# Designing an antibody Fv against a phage tail collar domain

The target is a phage tail collar domain from Chitinophaga, possibly part of a larger protein.

Target sequence: MPFGIPPGAVMAFSGKIADPDADGPADFETLIETYGWMVCDGRQLYAEDYPLLYQVIGPQYNKGLEPEGVFRLPDYRGYILCMTDMNSGNDPEAKARQRANGRPGSDVGTIQQPVGLAALRNGITTHPGNVYVYYIIKFI

Its site spans helices, strands and loops, mixing acidic residues (Glu33, Glu48, Asp49) with aromatic and aliphatic ones (Tyr46, Leu52, Phe139, Ile140).

Starting Fv: VH: EVQLVESGGGLVQPGGSLRLSCAASGFLFVLPHISWVRQAPGKGLEWVATIIIISGSIYYLDSVKGRFTISRDSSKNTLYLQMNSLRAEDTAVYYCAPLAPGLPLYWGQGTLVTVSS VL: DIQMTQSPSSLSASVGDRVTITCKASQNISKSLAWYQQKPGKAPKTLIYLADNLQTGVPSRFSGSGSGTDFTLTISSLQPEDFATYFCLQRYSRPYTFGQGTKVEIK

H: and L: mark the binder's heavy and light chains, each numbered sequentially; unprefixed residues are the target's. All structures and binding effects come from computed models, not measurements. Each mutant is built on and compared with the incumbent, the best design so far.

## Arginine in place of L:Tyr49, tyrosine in place of L:Arg91

What follows from changing the framework and CDR-L3 together?

Prediction: Binding is much weaker, with no reliable pose. L:Tyr49 only grazes Arg43 and Gln44, whereas L:Arg91 lies against Tyr46 and forms salt bridges with Glu48 and Asp49. Losing that charge is a plausible cause.

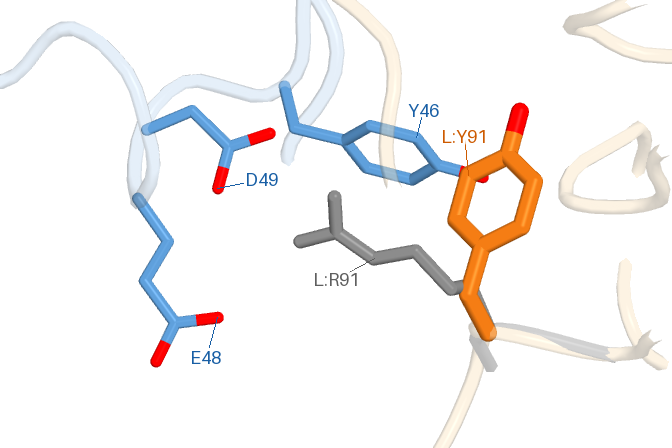
Tyrosine in place of L:Arg91, overlaid on the earlier pose near Tyr46, Glu48 and Asp49, with old side chain gray, new orange and target blue. Only one of the repeated predictions is pictured each time, with dashes for its possible hydrogen bonds; the discussion ignores those that don't recur across predictions.

## Arginine in place of H:Tyr59, phenylalanine in place of H:Pro101

How do these CDR-H2 and CDR-H3 mutations fare?

Prediction: They weaken binding. Arginine loses tyrosine's faint touch on Glu48, while phenylalanine keeps proline's Tyr46 packing and backbone hydrogen bond to Tyr50. The contacts leave the decline largely unexplained.

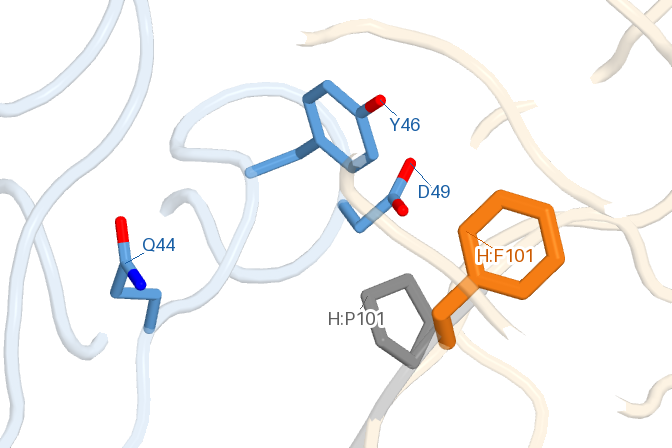
Phenylalanine in place of H:Pro101, with Gln44, Tyr46 and Asp49.

## Isoleucine in place of H:Val30, proline in place of L:Ser32

What happens when both CDR1 loops change?

Prediction: The complex is destabilized. Isoleucine meets Ile140 more fully than valine, but proline loses serine's slight contact with Tyr46 and Pro67. The pose also differs, obscuring the cause.

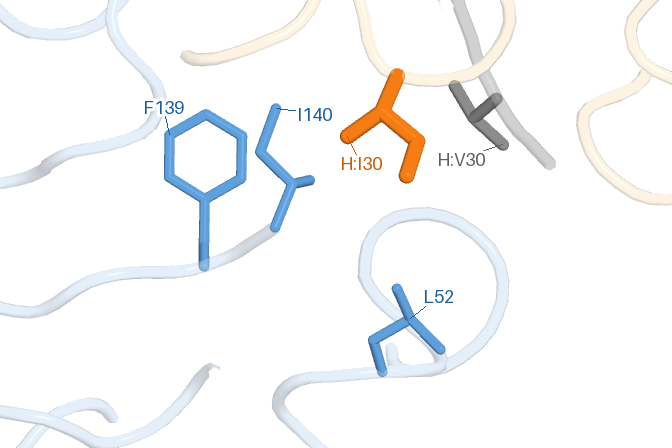
Isoleucine in place of H:Val30 near Leu52, Phe139 and Ile140, with the old binder overlaid on the new pose.

## Lysine in place of H:His33, leucine in place of H:Ile54, valine in place of H:Gly102, isoleucine in place of H:Pro104

What does altering every heavy-chain CDR do?

Prediction: It is very harmful, leaving no dependable pose. In the incumbent, H:His33 hydrogen-bonds to Asp49, H:Ile54 nestles against Pro51, Leu52 and Ile140, H:Gly102's backbone bonds to Arg43, and H:Pro104 rests on Glu33. Any of these could matter.

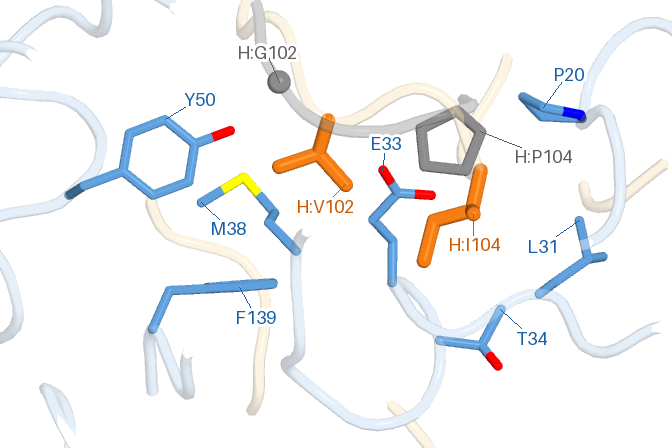
Valine in place of H:Gly102 and isoleucine in place of H:Pro104, with Glu33, Met38 and Phe139.

## Tyrosine in place of H:Phe29, arginine in place of H:Leu103, tyrosine in place of L:Ser30, asparagine in place of L:Leu33

How does this more polar set compare?

Prediction: It is harmless, without a gain. H:Arg103 trades packing on Glu33 and Phe139 for salt bridges to Glu29 and Glu33. Position H:29 moves from Thr34 and Tyr35 to Ile140, L:30 stays on Pro67, and L:33 stops brushing Tyr46. Lost CDR-H3 backbone bonds to Arg43 and Tyr50 may offset the new bridges.

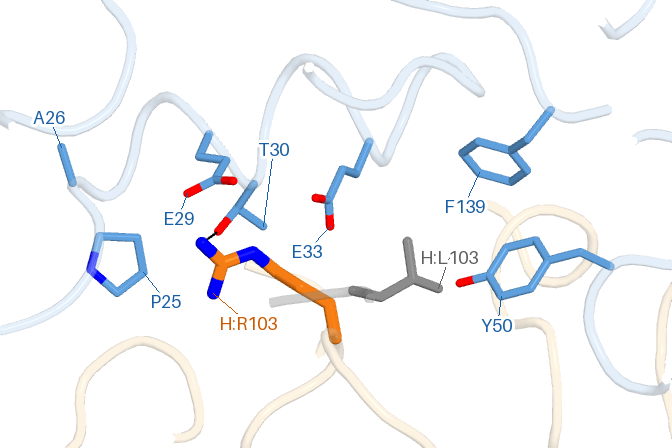
Arginine in place of H:Leu103, with Glu29, Glu33 and Phe139.

## Phenylalanine in place of H:Pro32, arginine in place of H:Gly102

What does added bulk in CDR-H1 and CDR-H3 do?

Prediction: It sharply destabilizes the complex, and no pose is trustworthy. Proline barely reaches Asp49; glycine's backbone bonds to Arg43. Both replacements of H:Gly102 accompany large losses, suggesting little room for a side chain.

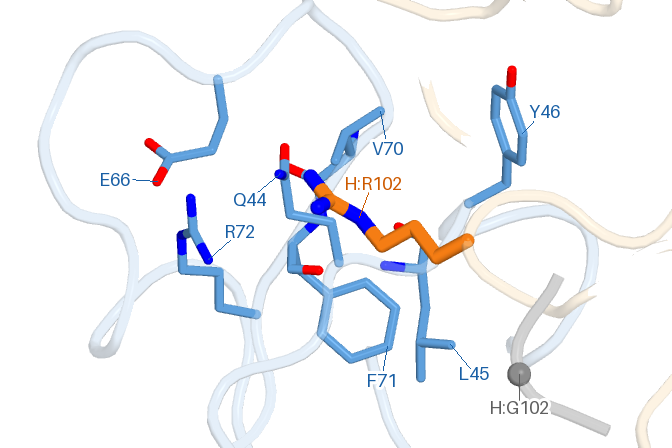
Arginine in place of H:Gly102, overlaid on the earlier pose near Gln44, Tyr46 and Val70.

## Valine in place of H:Phe27, aspartate in place of H:Tyr59, tyrosine in place of L:Leu50, tryptophan in place of L:Tyr96

What comes of rearranging aromatics across both chains?

Prediction: Binding is far weaker and the pose unresolved. H:Phe27 normally covers Thr34, while L:Leu50 fits against Gln44, Tyr46 and Val70. Both original tyrosines skim Glu48. Crowding at L:50 or repulsion between aspartate and Glu48 could contribute.

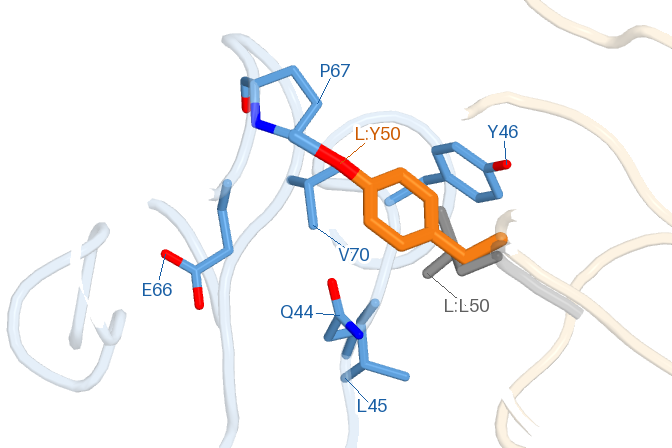
Tyrosine in place of L:Leu50, with Gln44, Tyr46 and Val70.

## Serine in place of L:Arg94, glutamine in place of L:Tyr96

How does CDR-L3 respond to smaller residues?

Prediction: The mutations are harmful. L:Arg94's salt bridge and L:Tyr96's slight contact with Glu48 disappear, as does H:His33's hydrogen bond to Asp49. New CDR-H1 contacts with Thr34, Tyr35 and Phe139 apparently cannot compensate.

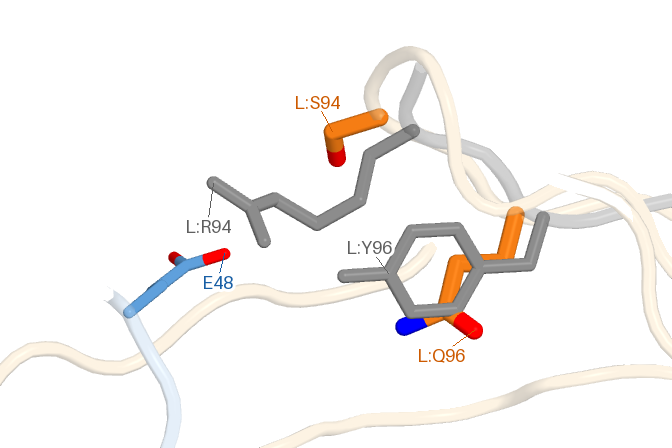
Serine in place of L:Arg94 and glutamine in place of L:Tyr96, with Glu48.

## Tyrosine in place of H:Phe27, methionine in place of L:Ser30

How do slightly larger CDR1 residues perform?

Prediction: Binding is weaker. These positions still touch Thr34 and Pro67 respectively, so the contacts offer no explanation.

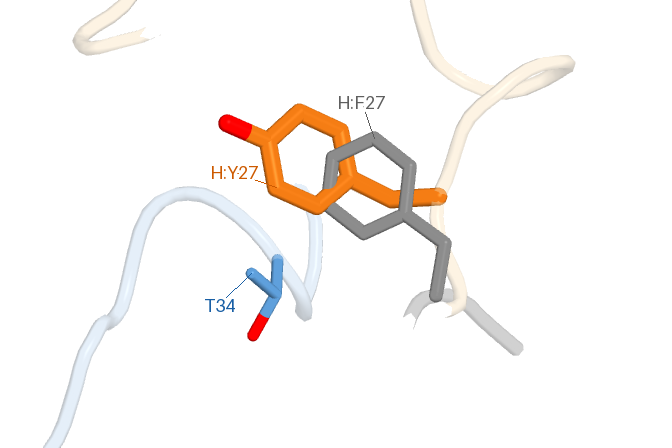
Tyrosine in place of H:Phe27, with Thr34.

## Arginine in place of H:His33, alanine in place of H:Ile52, tyrosine in place of H:Ile54, proline in place of H:Ala100

What is this heavy-chain combination's net effect?

Prediction: Binding is essentially unchanged, though the pose shifts. Arginine replaces histidine's hydrogen bond with salt bridges to Glu48 and Asp49, and tyrosine exchanges Leu52 for Tyr50. However, alanine leaves Glu48, proline scarcely meets Asp49, and CDR-H3 releases Arg43 and Phe139. Gains and losses seem to cancel.

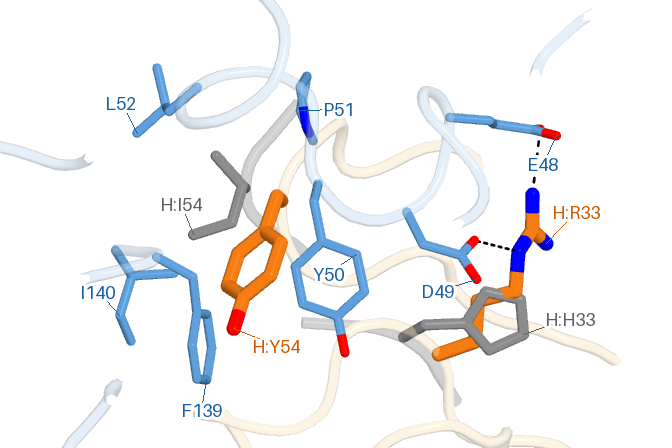
Tyrosine in place of H:Ile54 and arginine in place of H:His33, with Glu48, Asp49, Tyr50 and Pro51.

## Leucine in place of H:Ile54, asparagine in place of L:Arg91

What do an isomer swap and a charge removal produce?

Prediction: Binding weakens greatly, with no credible pose. Asparagine cannot reproduce arginine's bridges to Glu48 and Asp49, and leucine may fit Pro51, Leu52 and Ile140 differently. Both positions feature in earlier large losses, so either could be responsible.

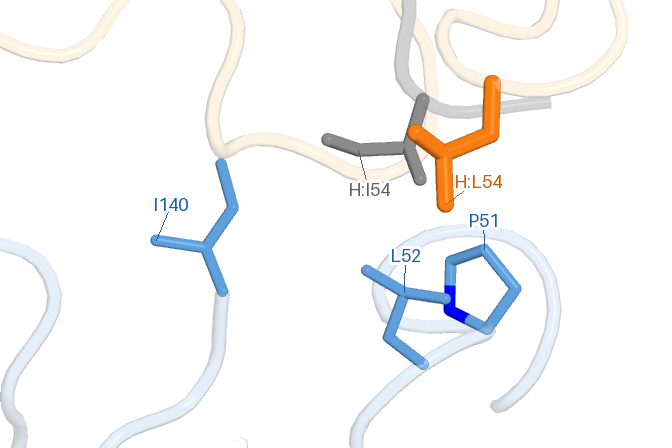
Leucine in place of H:Ile54, overlaid on the earlier pose near Pro51, Leu52 and Ile140.

## Arginine in place of H:Pro104, aspartate in place of L:Ser30

What do new charges in CDR-H3 and CDR-L1 do?

Prediction: They strengthen binding, and this mutant becomes the incumbent. Where proline merely rests on Glu33, arginine forms salt bridges with Glu29 and Glu33. Aspartate keeps serine's Pro67 contact. Charge pairing is the likelier, though unisolated, explanation.

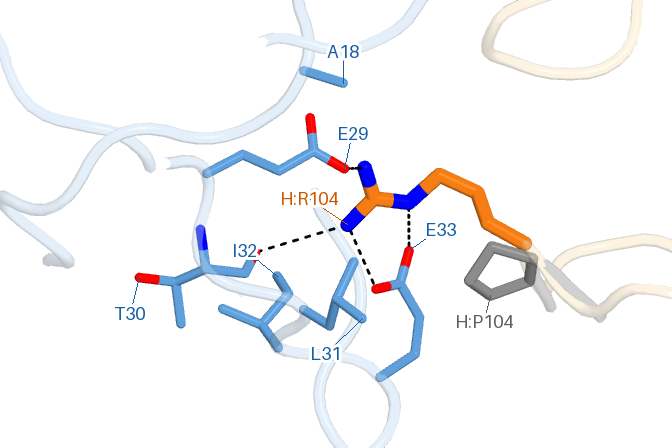
Arginine in place of H:Pro104, with Glu29 and Glu33.

## Asparagine in place of H:Phe29, threonine in place of H:Ala100

How do polar residues fare in CDR-H1 and CDR-H3?

Prediction: They stabilize the complex, and both carry forward. Threonine turns alanine's packing on Asp49 into a hydrogen bond, which may account for the gain. Asparagine only brushes Ile140, as phenylalanine does by this stage.

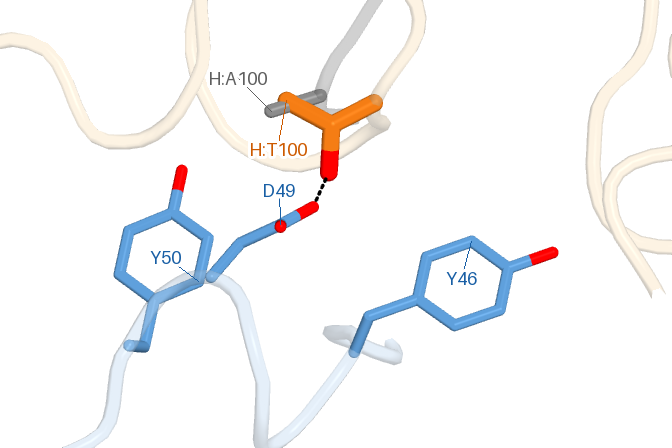
Threonine in place of H:Ala100, with Tyr46, Asp49 and Tyr50.

## Leucine in place of H:Val30, lysine in place of L:Tyr96

What is the effect of this CDR-H1 and CDR-L3 pair?

Prediction: It is severely harmful, giving no convincing pose. The incumbent's valine now sits against Thr34, Phe139 and Ile140, where leucine may fit poorly. Tyrosine hardly touches Glu48, and a nearby acid evidently does not guarantee that lysine helps.

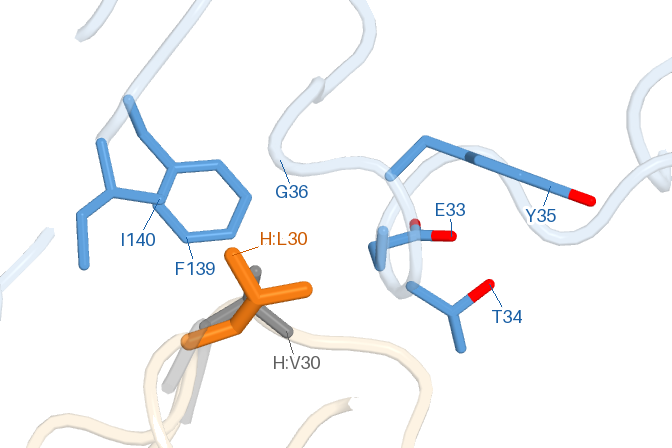
Leucine in place of H:Val30, with Thr34, Phe139 and Ile140.

## Asparagine in place of H:His33, phenylalanine in place of H:Ile52, alanine in place of H:Thr100, tryptophan in place of L:Tyr96

How does this set, which includes a reversion, compare?

Prediction: Binding is stronger, making this the new incumbent. Asparagine preserves histidine's hydrogen bond to Asp49, phenylalanine covers Glu48 and Asp49 as isoleucine does, and H:Ile54 gains Tyr50. Alanine gives up threonine's hydrogen bond, and tryptophan makes no lasting contact. Better packing may outweigh those losses.

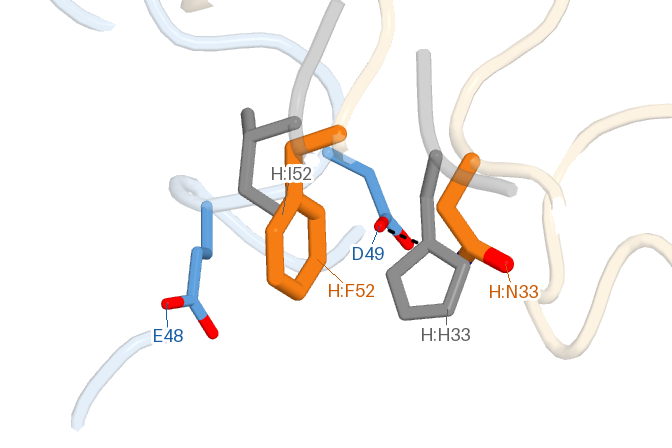
Phenylalanine in place of H:Ile52 and asparagine in place of H:His33, with Glu48 and Asp49.

## Aspartate in place of H:Val30, glycine in place of L:Asp30

What does moving an acid between the CDR1 loops do?

Prediction: It weakens binding. Aspartate barely meets Thr34 and Phe139, which valine packs against, probably because a charge suits this largely nonpolar patch poorly. Glycine loses Pro67, and L:Thr56 leaves Pro20.

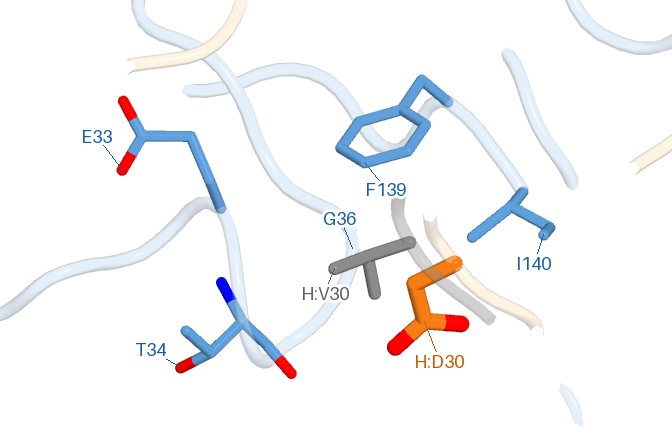
Aspartate in place of H:Val30, with Thr34, Phe139 and Ile140.

## Isoleucine in place of H:Val30, lysine in place of H:Phe52

How do these CDR-H1 and CDR-H2 mutations compare?

Prediction: They destabilize the complex. Isoleucine keeps Thr34 but swaps Phe139 for Ile140. Lysine bridges to Glu48 yet loses phenylalanine's Asp49 contact, and H:Ile54 leaves Tyr50. Shape may matter more than added charge here.

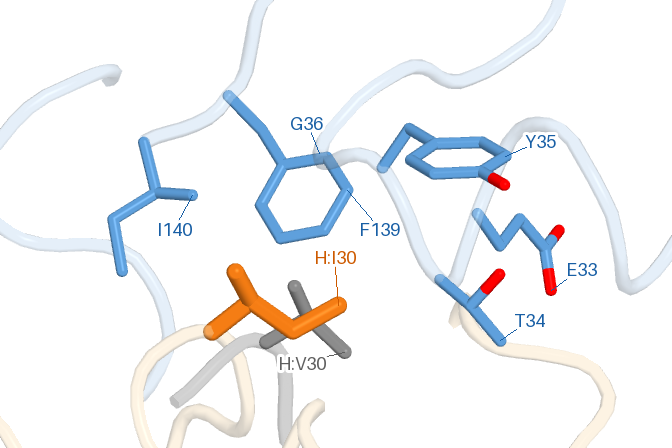
Isoleucine in place of H:Val30, with Thr34, Phe139 and Ile140.

## What the target asks of a binder

The best design carries H:Asn29, H:Asn33, H:Phe52, H:Arg104, L:Asp30 and L:Trp96, with H:Ala100 restored. Its predicted binding is much stronger than the starting Fv's, with moderate confidence in the interface.

Final Fv: VH: EVQLVESGGGLVQPGGSLRLSCAASGFLNVLPNISWVRQAPGKGLEWVATIFIISGSIYYLDSVKGRFTISRDSSKNTLYLQMNSLRAEDTAVYYCAPLAPGLRLYWGQGTLVTVSS VL: DIQMTQSPSSLSASVGDRVTITCKASQNIDKSLAWYQQKPGKAPKTLIYLADNLQTGVPSRFSGSGSGTDFTLTISSLQPEDFATYFCLQRYSRPWTFGQGTKVEIK

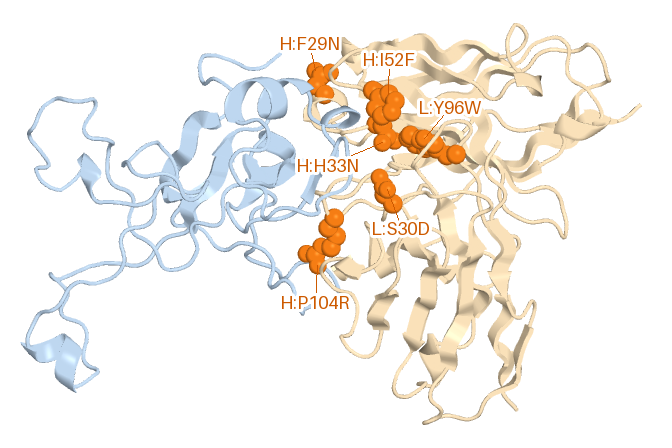
The final complex, target pale blue and binder pale orange, with side chains differing from the start as orange spheres.

The predictions favor surrounding Glu48 and Asp49 with positive charge from L:Arg91 and L:Arg94, a hydrogen-bond donor at H:33 and an aromatic at H:52. Arginine at H:104 accompanies a predicted gain, although its salt bridges are not among the final model's contacts.

They also favor closely fitting hydrophobic residues: H:Phe27 and H:Val30 on Thr34, H:Ile54 on Pro51, Leu52 and Ile140, H:Leu103 on Met38 and Phe139, and H:Pro101 and L:Leu50 on Tyr46.

They argue against removing the CDR-L3 arginines, adding a side chain at H:Gly102, or enlarging or charging H:Val30. Because every mutant combines mutations, these preferences remain inferences.